Scientist: A loop threonine stands out at this site, offering both backbone and side chain for hydrogen bonds. It belongs to our target, a winged helix DNA-binding protein from the Terrabacteria group.

The target sequence is MTQNQKDRRMLGAMLRIPFQAIVARINEGLRTRGFTDLRPAHFVIFQHIHPEGSHLTELAEQAQITKQSAGALVDHLMACGYIERLPDPNDGRAKIVRLTERGRELEKAAREILSQVEQEWAEQLGDERLTQLKQTLKDLIALIEEGAKS

The starting minibinder, 71 residues long, is SDDILDELVRLAIEAYENGDEEKVAEYFRLIREYMKENGIKDIYILLALDFHNIGMEEAAAEMLELYRASQ

Predicted structure:
Amino acid sequence: MTQNQKDRRMLGAMLRIPFQAIVARINEGLRTRGFTDLRPAHFVIFQHIHPEGSHLTELAEQAQITKQSAGALVDHLMACGYIERLPDPNDGRAKIVRLTERGRELEKAAREILSQVEQEWAEQLGDERLTQLKQTLKDLIALIEEGAKS
Amino acid sequence: SDDILDELVRLAIEAYENGDEEKVAEYFRLIREYMKENGIKDIYILLALDFHNIGMEEAAAEMLELYRASQ
Repeated sequence: MTQNQKDRRMLGAMLRIPFQAIVARINEGLRTRGFTDLRPAHFVIFQHIHPEGSHLTELAEQAQITKQSAGALVDHLMACGYIERLPDPNDGRAKIVRLTERGRELEKAAREILSQVEQEWAEQLGDERLTQLKQTLKDLIALIEEGAKS
Repeated sequence: SDDILDELVRLAIEAYENGDEEKVAEYFRLIREYMKENGIKDIYILLALDFHNIGMEEAAAEMLELYRASQ
């Protein structure tokens, strides 16, 4: 790809490239911190797990993957000790997925790495420009989610 | 093993290696259609299809490699 082709990239690529950079930095940072049994694929589901617990169907919907795929990712995260299944306190026949203590350590580590990436980008772009980007992305996400409800 | 599915997976991996985004998308469409028509539910291929659909291309390629290793 020539430099001129990169400079004329469509919006989709403009979103994908920063996203992939974040994923790569989180994966490397987690390995450095001793979380060596997690692959980028597992973060697809892990990032959506609510502190109070989540249902598998909610996780699949949030990650935009099938329930079968979400189930496989959850099973691996359980085998690694990052999450556990518990009876739903509001419906004892249903199950929720919740972080273990080790899972909370992983989530904290991931957030620290993300904070480092954002700080580095703010140093290069400026705090105000990065803040405006994040706000614009939040607004765009809200428009997309509003349309999907229709 | 399924010779057609294995060949489609090989072609998709080759397209990833070549950076050929159009061929990657074409081979995933063919894989999806082939699995639907034949009732195939291999978990590695299902994961690959989902990851490709949400733009997680490296993860999709990894799942295709795991499928091949499992054959």

How do they meet?

Colleague: Every structure and outcome here is a computed prediction, with nothing measured in a laboratory. The binder's D50, on helix 3, hydrogen bonds to that threonine, T66, and to target S69. Nearby, binder L47 and F51 cover a largely nonpolar patch that includes target A41, V44 and L73.

Scientist: What does M56Q do, in the binder's loop after helix 3?

Colleague: It is predicted to impair binding. Methionine rests against target F19 and V44, whereas glutamine only grazes them. A polar amide probably suits that greasy surface less well.

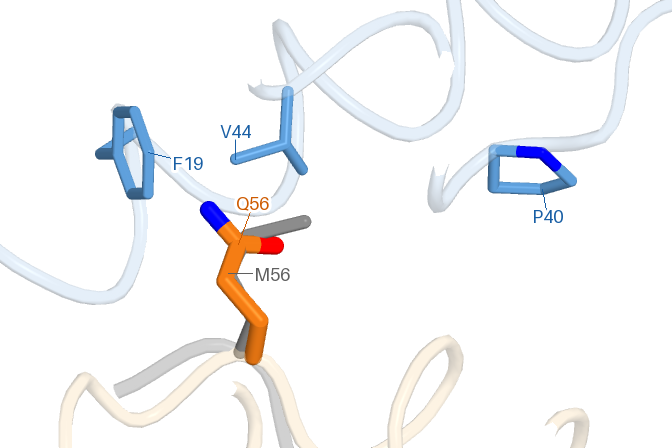
M56Q, with the old side chain gray, the new one orange, and target F19, P40 and V44 blue. The close-ups each come from a single predicted structure, whose polar contacts are dashed; a bond that most other predictions lack is treated as absent in the text.

Scientist: And E62D, on helix 4?

Colleague: Predicted affinity falls sharply. Glutamate only brushes target R39, yet with the shorter aspartate the binder has no reliable placement. So faint a contact doesn't explain the loss.

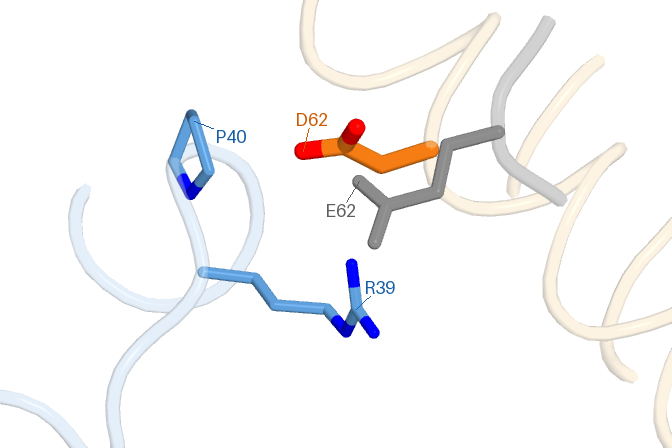
E62D beside target R39 and P40.

Scientist: What about D50P?

Colleague: The modelled interface deteriorates badly, leaving no trustworthy arrangement. Proline cannot reproduce aspartate's hydrogen bonds to target T66 and S69, and it may also distort helix 3.

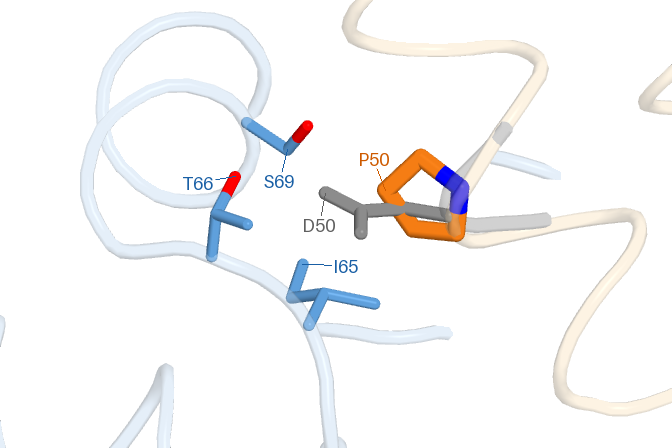
D50P laid onto the earlier pose, with target I65, T66 and S69.

Scientist: And serine there, D50S?

Colleague: That too is predicted to impair binding greatly, and the docking becomes uncertain. Serine can hydrogen bond, but its short, neutral side chain probably cannot span target T66 and S69 as a carboxylate does.

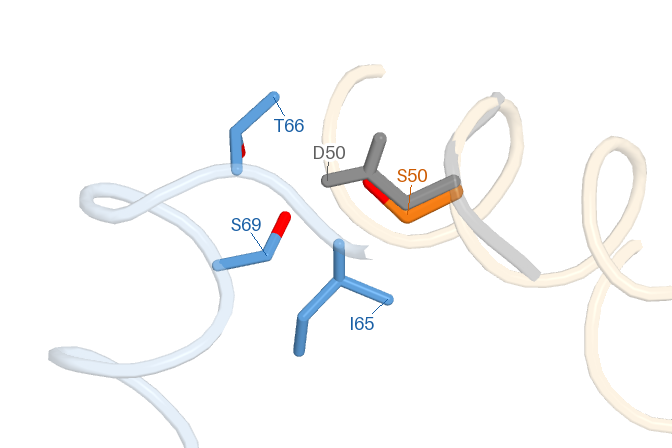
D50S laid onto the earlier pose, with target I65, T66 and S69.

Scientist: How does E33D+I43A+L47A fare?

Colleague: Predicted affinity drops steeply, with no dependable pose. On helix 3, I43 normally meets target A72, and L47 meets target S69 and L73, while E33 on helix 2 has no steady partner. The alanines plausibly remove needed packing, though no mutation is isolated.

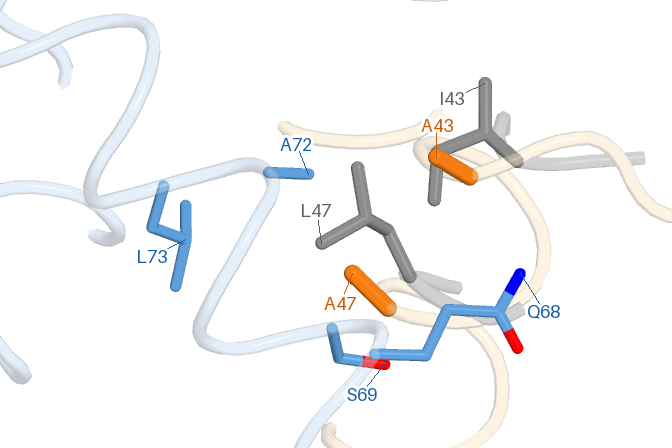
L47A and I43A with target Q68, S69, A72 and L73.

Scientist: What happens with L47I?

Colleague: The modelled interface improves, making this the running best. Isoleucine touches target S69 and L73 just as leucine does, but other contacts shift. Binder F51 gains target I65 as binder I54 loses it, and binder E62 and M63 reach target P40 and A41, respectively. Branching nearer the backbone may subtly reseat the helices.

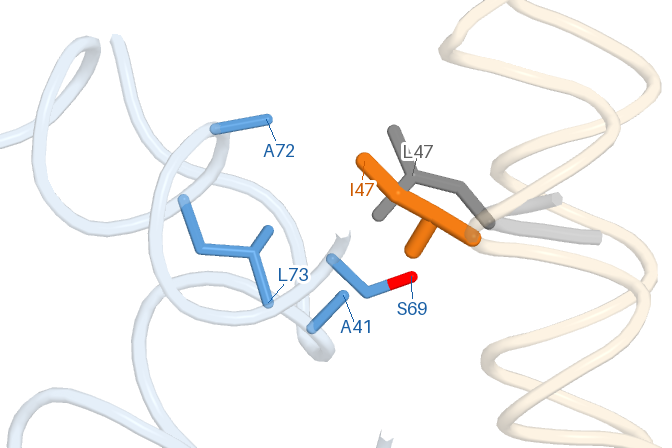
L47I with target A41, S69, A72 and L73.

Scientist: Building on that, what about E57P+L66Y on helix 4?

Colleague: Predicted affinity falls a long way, and the binder's position is unresolved. Beforehand, L66 leans on target R39 and E57 has no lasting contact. Proline restricts the backbone and tyrosine adds bulk, but their effects can't be separated here.

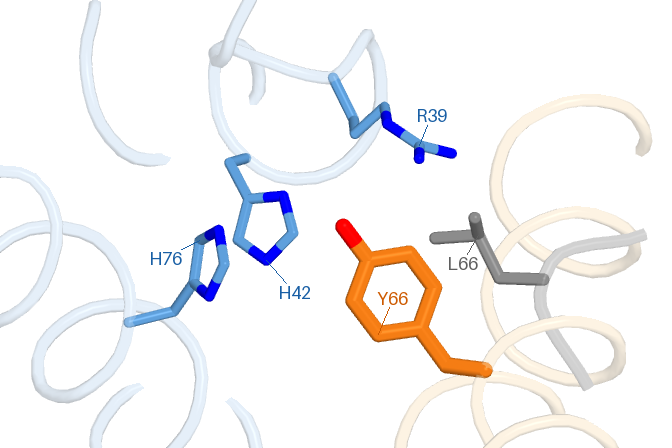
L66Y with target R39, H42 and H76.

Scientist: And I47L+F51Y?

Colleague: This mutant is predicted to impair binding severely, and no clear pose emerges. In the running best, F51 nestles among target A41, V44, I65 and L73. Since I47L merely restores the starting sequence, which does dock, tyrosine is implicated. Its hydroxyl may be costly to bury there.

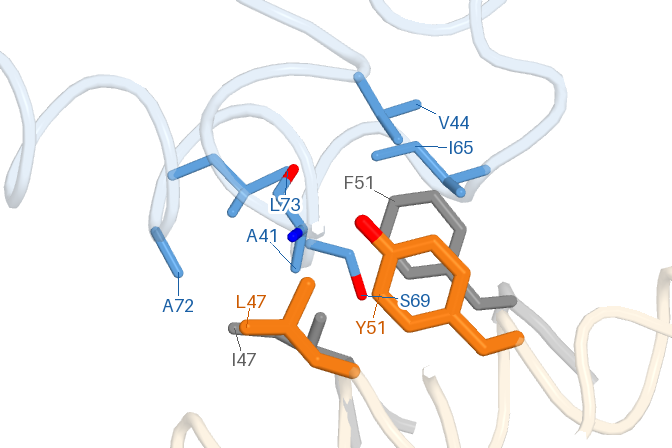
F51Y and I47L with target A41, V44, I65, S69 and L73.

Scientist: What of I47V+E62N+M63Q?

Colleague: The modelled interface deteriorates greatly, without a settled placement. Binder I47 otherwise contacts target S69 and L73, E62 target P40, and M63 target A41. Less bulk, lost charge and added polarity could each contribute.

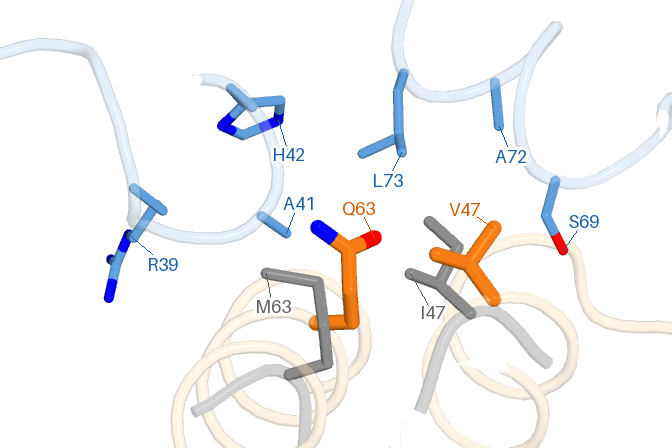
I47V and M63Q with target R39, A41, S69 and L73.

Scientist: How does E62D behave with I47 in place?

Colleague: Predicted affinity falls. Aspartate trades glutamate's packing against target P40 for contact and a salt bridge with target R39, while binder D50 stops packing against target T66. The new charge pair apparently doesn't repay those losses in this design.

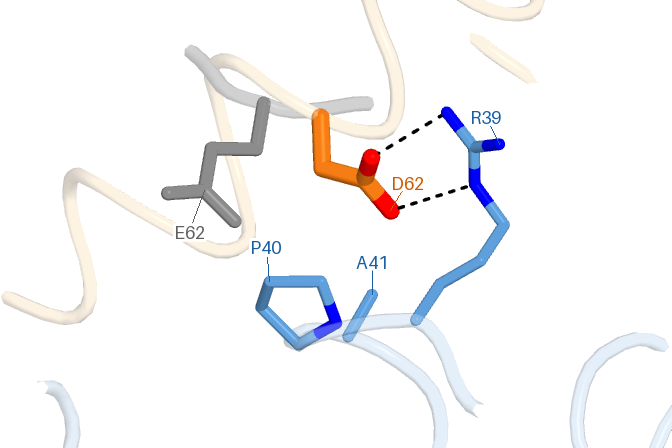
E62D with target R39, P40 and A41.

Scientist: And D50N+E58K+L66D?

Colleague: It is predicted to impair binding heavily, giving no credible pose. Asparagine removes the charge from the group that bonds to target T66 and S69. Lysine reverses a charge that skims target Q20 and V23, and aspartate replaces the leucine against target R39. Any of them might be responsible.

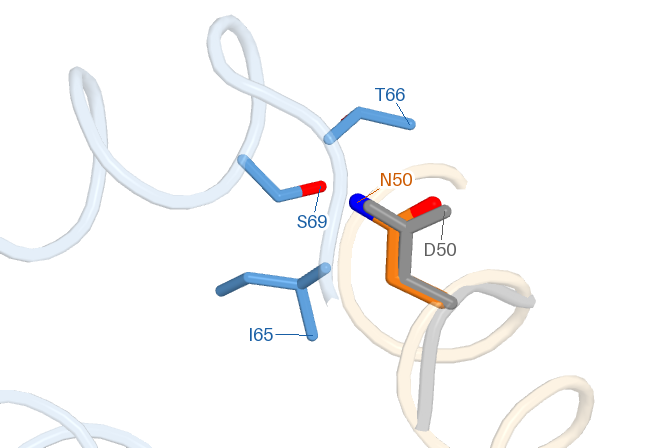
D50N laid onto the earlier pose, with target I65, T66 and S69.

Scientist: What does E62V+M63Y do?

Colleague: Predicted affinity plunges, and the docking is undefined. The original side chains lie against target P40 and A41. Tyrosine may crowd that spot, and valine both loses the charge and favors helices less.

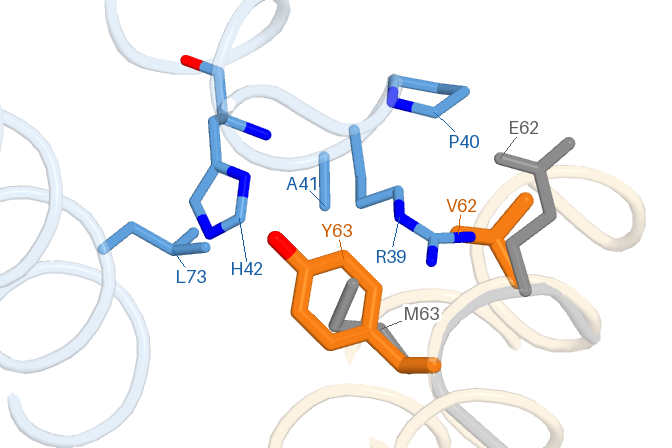
M63Y and E62V laid onto the earlier pose, with target R39, P40 and A41.

Scientist: How about D3E+L49I+A59I?

Colleague: Predicted affinity rises greatly, and all three mutations enter the running best. On helix 4, alanine 59 hardly reaches target P40 and A41, whereas isoleucine presses against both. Binder positions 3 and 49, on helices 1 and 3, have no steady target contact before or after. Filling a nonpolar gap is a plausible explanation, but A59I isn't tested alone.

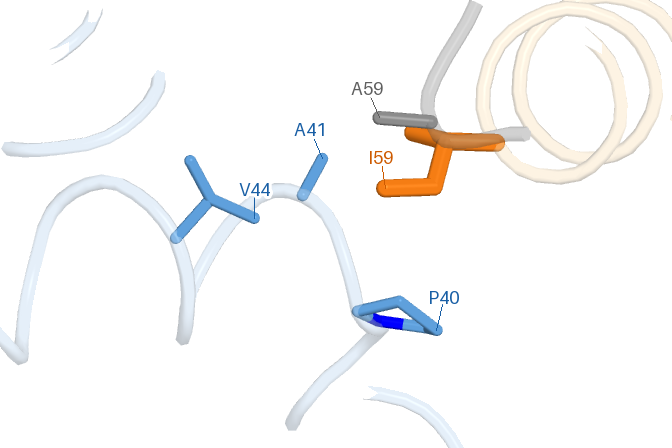
A59I with target P40, A41 and V44.

Scientist: And D50G in this background?

Colleague: The modelled interface deteriorates drastically, and no reliable pose remains. Glycine has no side chain to offer target I65, T66 or S69, and it may loosen the helix. As with proline and serine, the missing carboxylate is the likely cause.

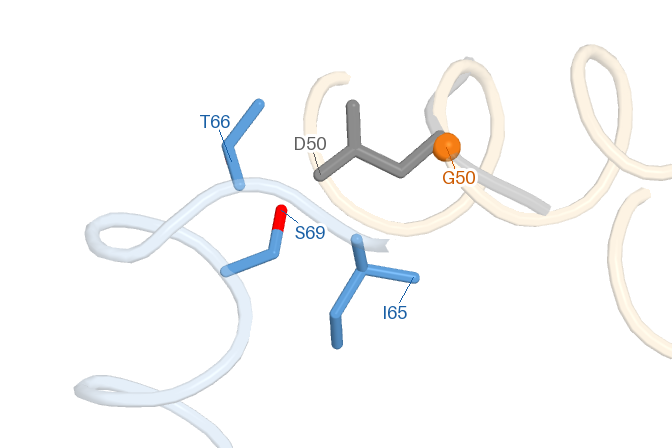
D50G laid onto the earlier pose, with target I65, T66 and S69.

Scientist: What comes of E62D+L66Y?

Colleague: The pair is predicted to improve binding and joins the running best. By now E62 has a salt bridge to target R39 and touches target P40. Aspartate keeps both, though it no longer packs against the arginine. Tyrosine, like leucine, lies against R39, and aromatic rings generally suit arginine's flat, charged end. Binder I43 gains target Q68, while binder I59 loses target P40. Both mutations appear in earlier losing mutants, so their value seems to depend on the surrounding sequence.

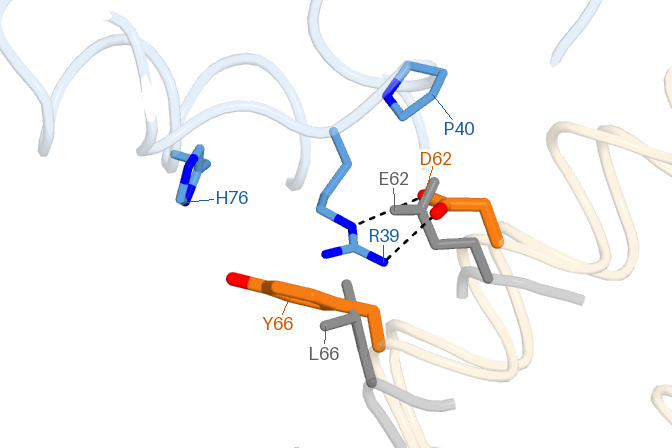
E62D and L66Y with target R39, P40 and H76.

Scientist: What about the reversion I47L alone?

Colleague: Predicted affinity falls steeply. Leucine still touches target S69 and L73, but binder D62 loses target P40, and binder M63 picks up target R39 and A41. These shifts don't readily explain so large a drop, although isoleucine is again preferred.

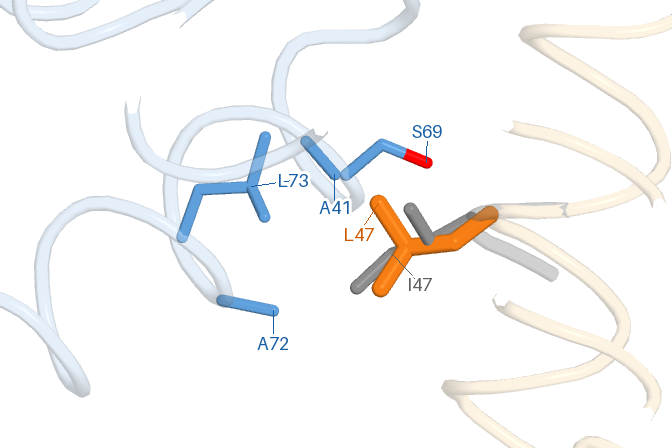
I47L with target A41, S69, A72 and L73.

Scientist: And F51I+E57L+D62Y?

Colleague: The modelled interface deteriorates markedly. I51 keeps target A41 and V44 but misses target I65. L57 only grazes target R16 and Q20, losing the backbone hydrogen bond to Q20. Y62 retains target P40 without the salt bridge to R39, and binder G55 loses its backbone bond to target R16. New contacts, including a salt bridge from binder E21 to target R16, evidently don't compensate.

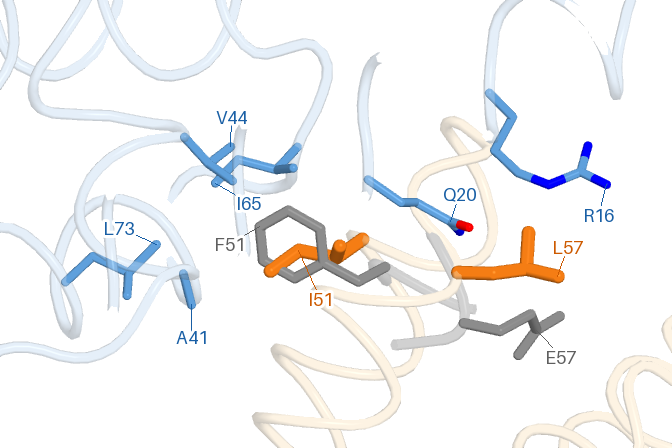
F51I and E57L with target R16, Q20, A41, V44 and I65.

Scientist: How does I54F+I59A+D62E fare?

Colleague: It is predicted to impair binding greatly, and the binder docks differently. I54, on helix 3, touches target Q64, whereas phenylalanine sits among target R39, H42, L73 and H76. Binder A59 just brushes target S69, and E62 has no stable partner, so those positions give up target A41, R39 and P40. No single mutation can be blamed for the move.

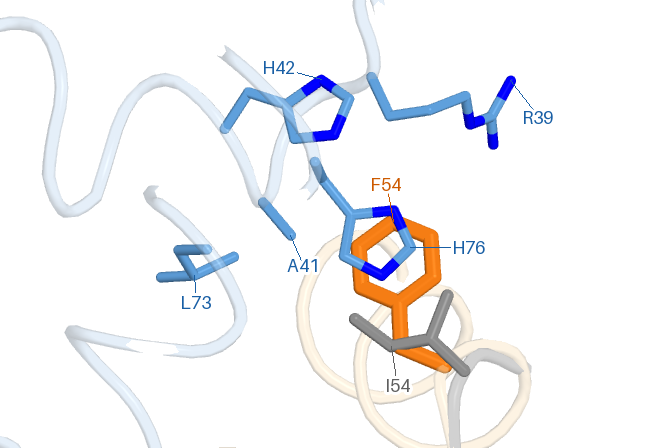
I54F with the old binder laid onto the new pose, beside target R39, H42, L73 and H76.

Scientist: Which design comes out best overall?

Colleague: The one carrying D3E+L47I+L49I+A59I+E62D+L66Y. Its interface is confidently modelled, and its predicted affinity is far above that of the starting design.

Its sequence is SDEILDELVRLAIEAYENGDEEKVAEYFRLIREYMKENGIKDIYILIAIDFHNIGMEEIAADMLEYYRASQ

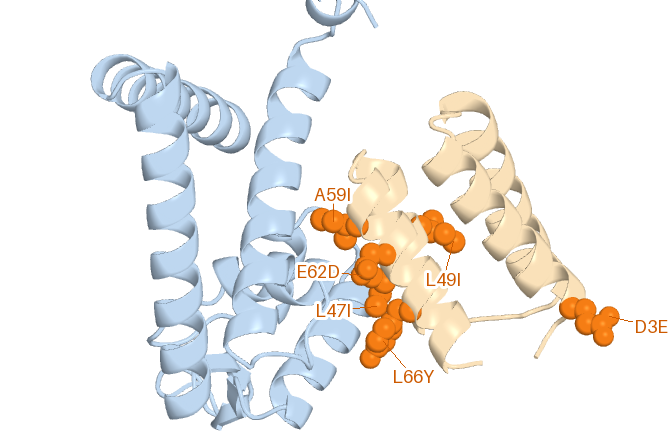
The final complex, with the target pale blue, the binder pale orange and side chains that differ from the start as orange spheres.

Scientist: So what does this target want from a binder?

Colleague: On helix 3, the predictions favor aspartate at 50 to bond with target T66 and S69, isoleucine at 47 against target S69 and L73, and phenylalanine at 51 on the nonpolar patch. In the following loop they prefer methionine at 56 against target F19, with the neighboring backbone bonding to target R16 and Q20. On helix 4 they favor isoleucine at 59 against target A41, and aspartate at 62 with tyrosine at 66 around target R39, though those gains come only from combined mutations.

They argue against replacing binder D50, adding polarity at 51 or 56, and trimming 43 and 47 together. Even conservative swaps at 47 and 62 call for caution, since keeping a contact or gaining a salt bridge doesn't guarantee higher predicted affinity.